# Designing a minibinder for a Paenibacillaceae cytoplasmic protein

The target is a cytoplasmic protein from Paenibacillaceae, possibly just one domain of it.

Target sequence: MPAYIALLRGINVSGQKLIKMVELKQMFEQMGFGRVQTYIQSGNVLFESEDSKAALRTRIEQRIQEVFGFDVTVVIRTVEQLEYITNHCPFEADPTSAVEKVYIALLAEEPSEVNIAKLLLCTSEIDEFQLSSSKLEVYILCRQSIRKSVFTNNFLEKKLGVAATTRNWQTMSKLTVLGKALTTES

Starting binder sequence: MRELIDLFLDFYRRYGDTLDQARLHDELVRYLAARSREYNYRQVKVFAAYVYANFDALEALLKARGSPAAQLAALYRFFGEIRDDLEDKLEEAA

A model of the two together, with the target as the first chain:
Amino acid sequence: MPAYIALLRGINVSGQKLIKMVELKQMFEQMGFGRVQTYIQSGNVLFESEDSKAALRTRIEQRIQEVFGFDVTVVIRTVEQLEYITNHCPFEADPTSAVEKVYIALLAEEPSEVNIAKLLLCTSEIDEFQLSSSKLEVYILCRQSIRKSVFTNNFLEKKLGVAATTRNWQTMSKLTVLGKALTTES
Amino acid sequence: MRELIDLFLDFYRRYGDTLDQARLHDELVRYLAARSREYNYRQVKVFAAYVYANFDALEALLKARGSPAAQLAALYRFFGEIRDDLEDKLEEAA
């Protein structure tokens, strides 16, 4: 049975779109998904299903609205995609820096070639980005405080014309470990 | 973020028995905002969202322990496991 991760956009942020992790897990279980596991409050859910990614996104987004009463964009990846994403990160944060960090923006769908071209023209003197080979992720090296970041989730969504949700490298690495453990044990 | 964890335990020990979980986030924000010396209002709201999202787990670990010291140690361990994510969000809100 295929293993997936659902990444929820913008929940539990500053008192908005509040979702308890126990209730999120219960919702996924009640939808009939196997081996449901949540990780941290940003809404990362590992699960098994026979359904396609497109069908999963639609069903999960609809069910979130029904259960919690607000709209949440959901990004779906397979565990195999997650492994590829984390194994192909072009950046490594300086381990001695207190502020330098790597982030990954996961895109809900592939952007148009025109919008990709617009993004590739953007530059920053301090931050770097690279679009993944799949065109479904943007890797970001933030050299200063995240508060001062240029390539924010909202900036990327506006430039690319697609929804996105961003996670830090440590979260993505942990999700990859958890996802591999799930597929090994099944 | 030790200050916020300490204040959360103080809040829980004062109000936990009568707490309406539907109001948990708002009440915790008010409590923290009035008392935190190290964090601004936006950061307090971020922390309160973390508590809200994980409250069933937090409550279970607190109820399993009788002393404030044991409860505090358990909270430090819990938030230590998500420290990278939480500190990132607190910095973003700074």

Every structure and outcome here comes from computer prediction, with nothing measured in a lab.

## Round 1

The binder's Y52, in helix 3, rests against the target's L18 and K20. What does Y52->V do?

The design is predicted to bind far worse than the start, which remains the current lead. No reliable bound arrangement emerges. Valine probably falls short of the surface that the ring covers.

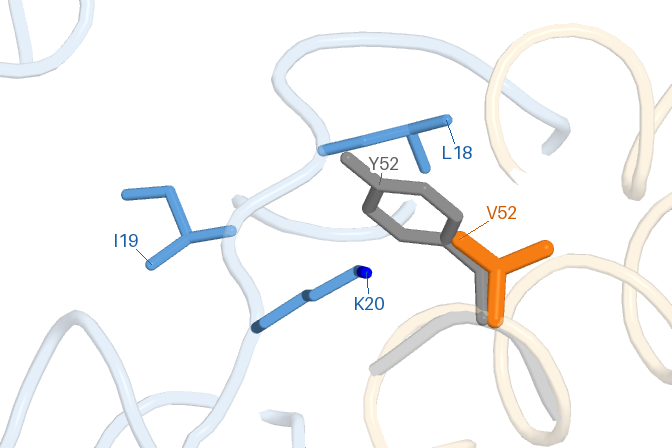
Y52->V beside target L18, I19 and K20, with the old side chain gray, the new one orange and target residues blue. Here and below, any dashes link polar atoms that lie close in one sampled model; the text follows the consensus of the predictions, so the two can differ.

## Round 2

In binder helix 2, Q21 hydrogen-bonds to target K20, which Y52 also touches. How does Q21->K fare together with Y52->A?

Predicted binding is far worse, and both replacements are dropped. The binder's placement is again uncertain. Losing the ring may be enough, though a lysine facing target K20 could add repulsion.

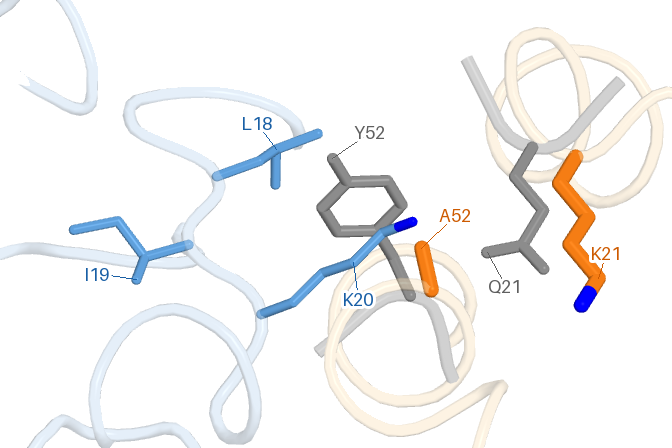
Y52->A and Q21->K near target L18, I19 and K20.

## Round 3

Neither P68 nor K89, in binder helix 4, has a lasting contact with the target. What follows from P68->R and K89->Y?

The design is predicted to bind about as well, so the current lead stays. R68 finds no steady partner and Y89 only grazes target Q41 and S42, which may be why little changes.

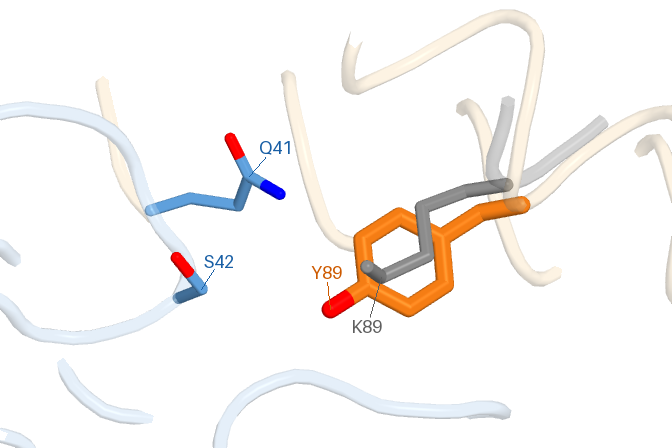
K89->Y near target Q41 and S42.

## Round 4

Near the end of helix 4, the binder's E92 lies against target I146. What is the effect of E92->L?

This design is predicted to bind better and becomes the current lead. L92 touches the same isoleucine, and a hydrophobic side chain probably suits that nonpolar neighbor better than a carboxylate does.

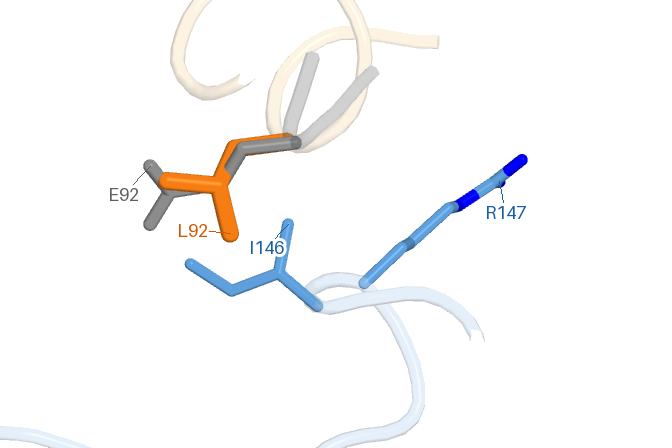
E92->L beside target I146 and R147.

## Round 5

The binder's D88, in helix 4, forms a salt bridge with target K101 and both hydrogen-bonds to and leans on Y103. What happens when D88->E joins Y52->A, which removes the ring from target L18 and K20?

The pair is predicted to bind far worse and is discarded. The model settles on no convincing complex. Since earlier losses of Y52 went the same way, this says little about E88.

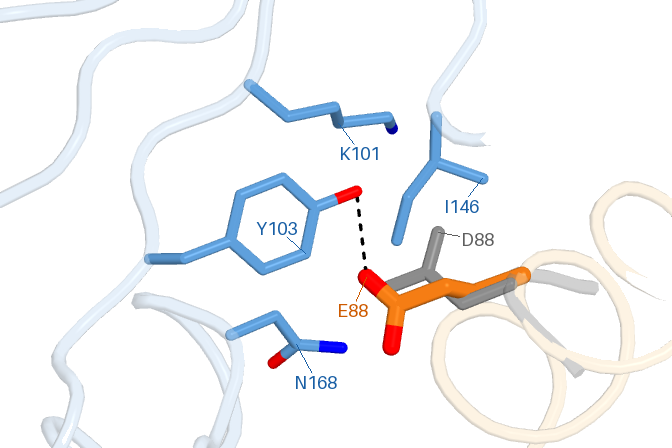
D88->E among target K101, Y103, I146 and N168.

## Round 6

In binder helix 4, E91 hydrogen-bonds to target S145 and nestles against S145 and I146. What comes of E91->Q?

Predicted binding gets worse, so E91 stays. Q91 still touches I146 but loses the hydrogen bond, and binder D84 leaves target Q170. A neutral amide is probably a weaker partner for the serine hydroxyl than a carboxylate.

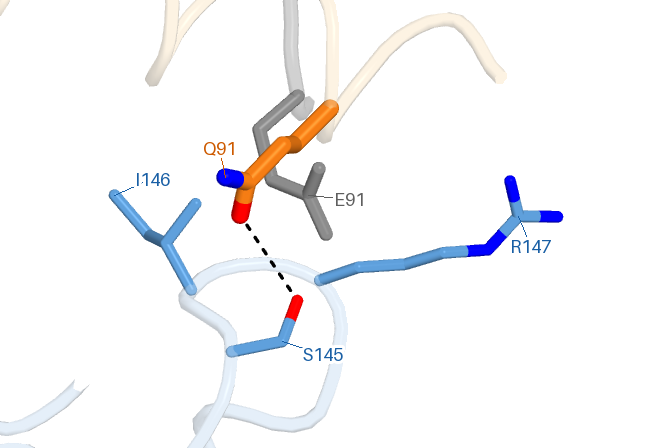
E91->Q beside target S145, I146 and R147.

## Round 7

Y50, in binder helix 3, sits against target Q41. How does Y50->Q compare?

Binding is predicted to be about the same, and the replacement is not kept. Q50 maintains the contact and hydrogen-bonds to Q41, while binder A49 gains a contact with target S14. The polar contact may make up for the missing ring.

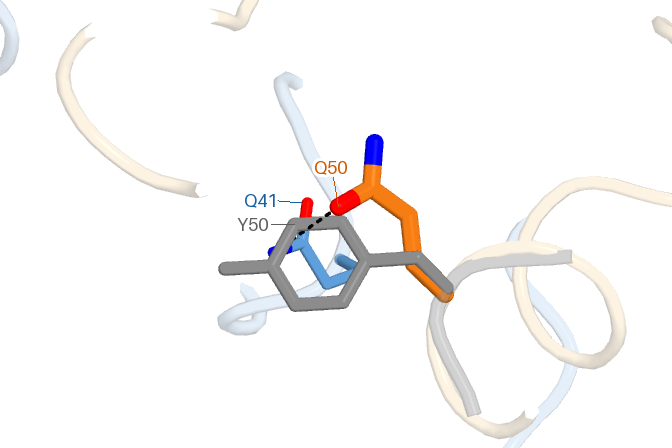
Y50->Q next to target Q41.

## Round 8

Binder E91 engages target S145 and I146, and L92 also meets I146. What do E91->D and L92->E do together?

The result is predicted to bind worse, leaving the current lead in place. D91 merely brushes target S145, I146 and R147, apparently too short for the hydrogen bond. E92 still touches I146 but undoes the round 4 replacement, so both changes may contribute.

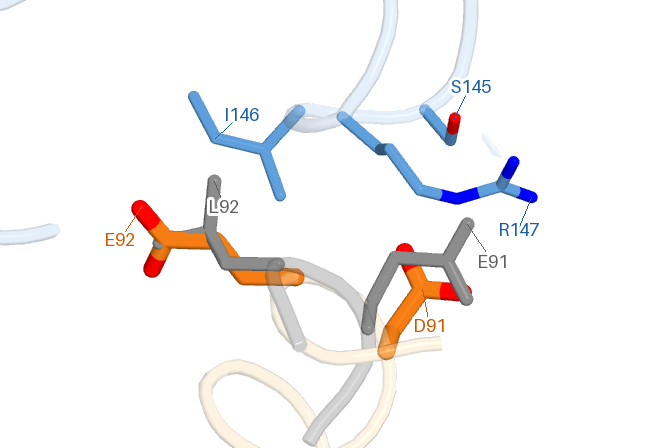
E91->D and L92->E beside target S145, I146 and R147.

## Round 9

In binder helix 4, D85 touches target I40 and hydrogen-bonds to Q41, while D88 holds K101 and Y103. What is the outcome of D85->T with D88->E?

The model predicts far worse binding, and neither is retained. Both new residues hydrogen-bond to target N168, and E88 keeps Y103. However, the I40 and Q41 contacts and the K101 salt bridge disappear, as does binder D84's contact with Q170. The aspartates may fit this polar network more closely, though neither replacement is tested alone.

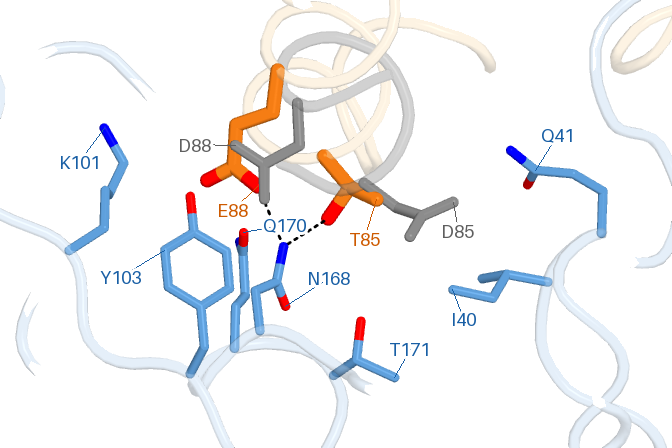
D85->T and D88->E among target I40, Q41, K101, Y103 and N168.

## Round 10

I82, in binder helix 4, rests on target I40, and E91 contacts S145 and I146. Where do I82->V and E91->Q lead?

This combination is predicted to bind worse and is set aside. V82 hardly reaches I40, and Q91 keeps only I146, although binder K45 gains a hydrogen bond to the target's S14 backbone. E91->Q alone has a similar outcome, so any cost of valine is unclear.

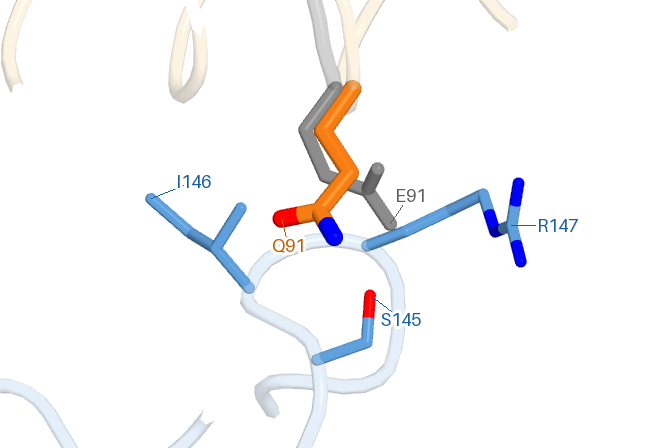
E91->Q near target S145, I146 and R147.

## Round 11

In binder helix 3, Y50 touches target Q41, and A53 makes a backbone-to-backbone hydrogen bond with M21. What happens with Y50->I and A53->N?

Far worse binding is predicted, so the current lead stands. No dependable complex is modelled. Asparagine might crowd the close backbone approach, or isoleucine might suit polar Q41 poorly, but the two cannot be separated.

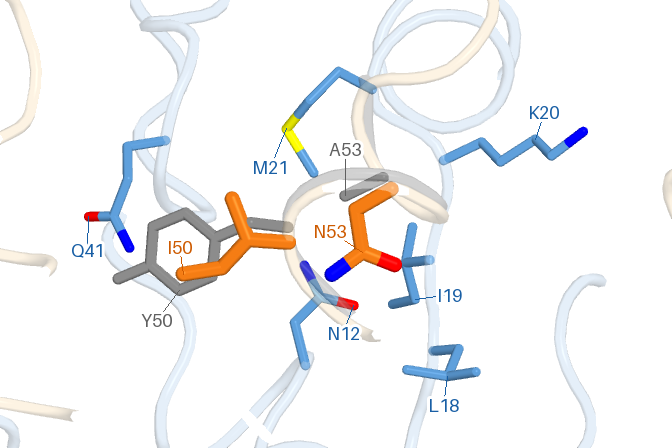
A53->N and Y50->I near target N12, L18, K20, M21 and Q41.

## Round 12

Binder E91 lies against target S145 and I146, hydrogen-bonding to the serine. What does the charge reversal E91->K bring?

The design is predicted to bind far worse and is not carried forward. K91 loses those contacts and sits near target K101. Repulsion between like charges plausibly explains why it fares worse than glutamine.

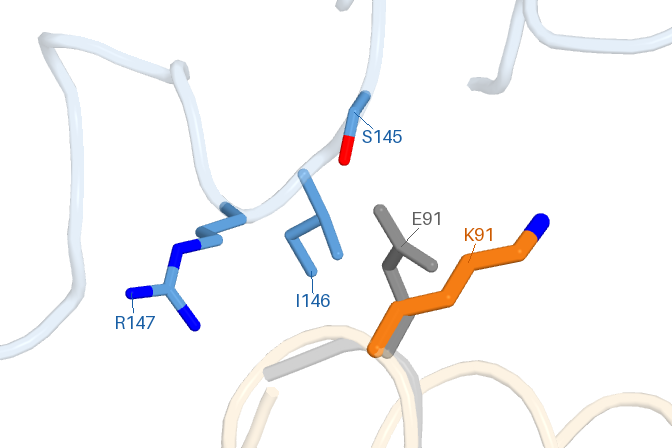
E91->K near target S145, I146 and R147.

## Round 13

V46, in binder helix 3, only skims target S14. What is the result of V46->Y?

Predicted binding worsens, and valine stays. Y46 reaches target V13, and binder K45 gains a hydrogen bond to the S14 backbone. These added contacts do not explain the decline.

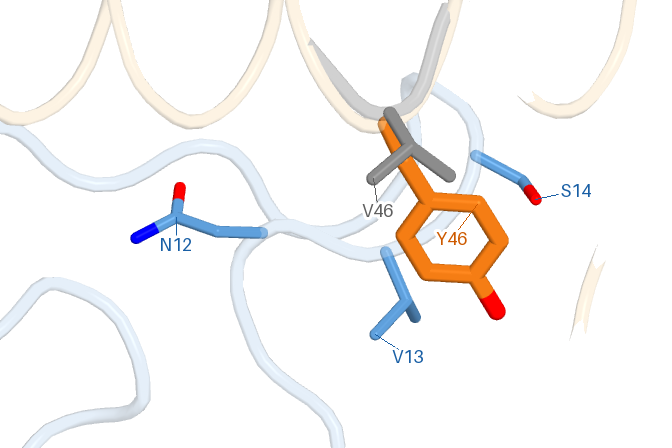
V46->Y beside target N12, V13 and S14.

## Round 14

The binder's D56, in helix 3, touches target V22, and I82 touches I40. How do D56->N and I82->M fare?

Together they are predicted to bind better, giving a new current lead. N56 and M82 keep the same partners. Removing a charge beside valine may help, as may methionine's flexible reach, but neither can take the credit alone.

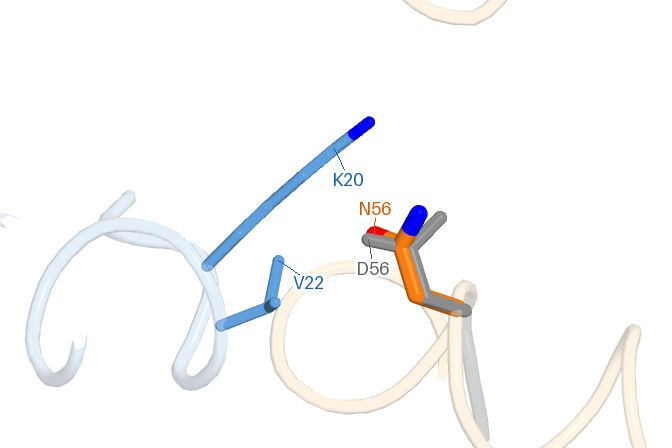
D56->N beside target K20 and V22.

## Round 15

H25, in binder helix 2, leans on target L18, while A70, in helix 4, has no stable target contact. What follows from H25->Y and A70->G?

Better binding is predicted, and both enter the current lead. Y25 spreads over target S14, G15 and L18 and hydrogen-bonds to the G15 backbone. G70 still has no steady contact, so the tyrosine is the likelier cause, though it is not tested alone.

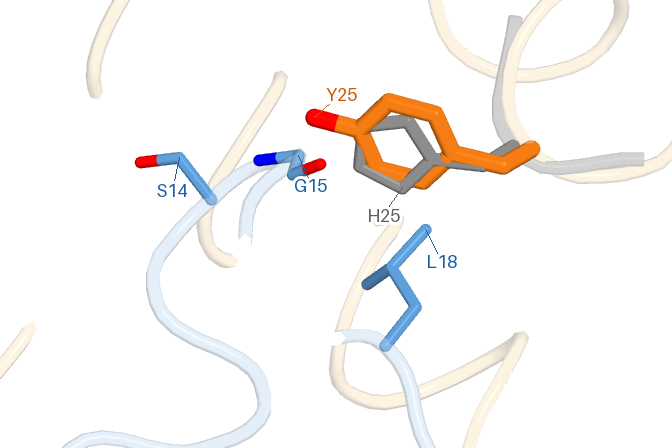
H25->Y against target S14, G15 and L18.

## Round 16

A57, in binder helix 3, makes no persistent contact with the target. What does A57->H do?

It is predicted to bind worse, so alanine remains. H57 has no persistent contact either, leaving the drop unexplained by the interface.

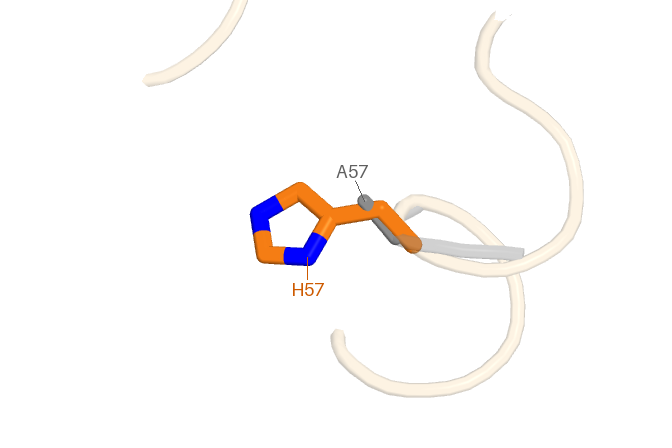
A57->H, with no target residue close enough to be drawn.

## Round 17

Binder D85 contacts target I40 and Q41. E91 engages S145 and I146 and now also forms a salt bridge with R147. What comes of D85->E with E91->A?

The pair is predicted to bind worse and is dropped. E85 keeps its partners and adds a hydrogen bond to target S42, but A91 only grazes I146 and R147, and binder D88 loses a hydrogen bond to N168. Given the earlier rounds, losing E91 is the likelier cause.

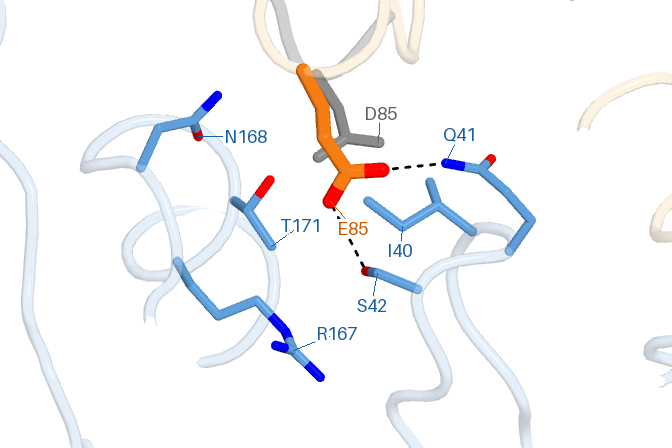
D85->E among target I40, Q41, S42 and N168.

## What this target wants

The best design comes from round 15 and carries H25->Y, D56->N, A70->G, I82->M and E92->L. It is predicted to bind far better than the start, with a confidently modelled interface.

Final binder sequence: MRELIDLFLDFYRRYGDTLDQARLYDELVRYLAARSREYNYRQVKVFAAYVYANFNALEALLKARGSPAGQLAALYRFFGEMRDDLEDKLELAA

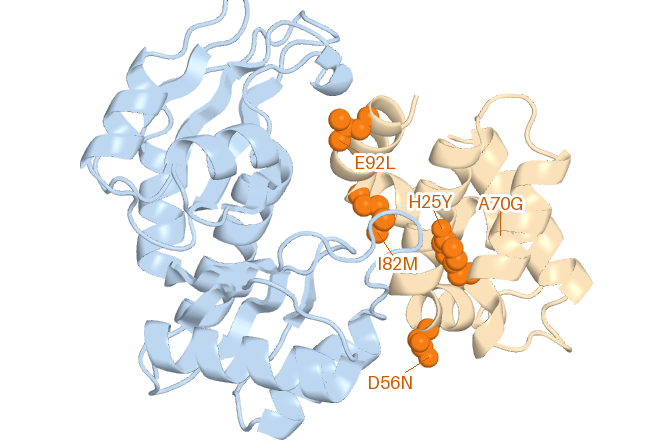
The final complex, with the target pale blue, the binder pale orange and side chains that differ from the start as orange spheres.

Along the target stretch from S14 to V22, the predictions favor aromatic cover: binder Y52 over L18 and K20, and probably Y25 over S14, G15 and L18. Binder Q21 hydrogen-bonds to K20, and small A53 pairs with the M21 backbone. Position 50 accepts tyrosine or glutamine against target Q41. N56 and M82 are favored as a pair, although M82 is not among the final interface contacts.

On helix 4, the predictions favor acids facing polar and basic target residues: D85 at Q41, D88 at K101, Y103 and N168, and, most clearly, E91 at S145 and R147. Beside them, hydrophobic L92 suits target I146.

The predictions disfavor shrinking binder Y52, neutralizing or reversing the charge of E91, and adding bulk with Y46 or H57. They also count against T85 with E88, and I50 with N53.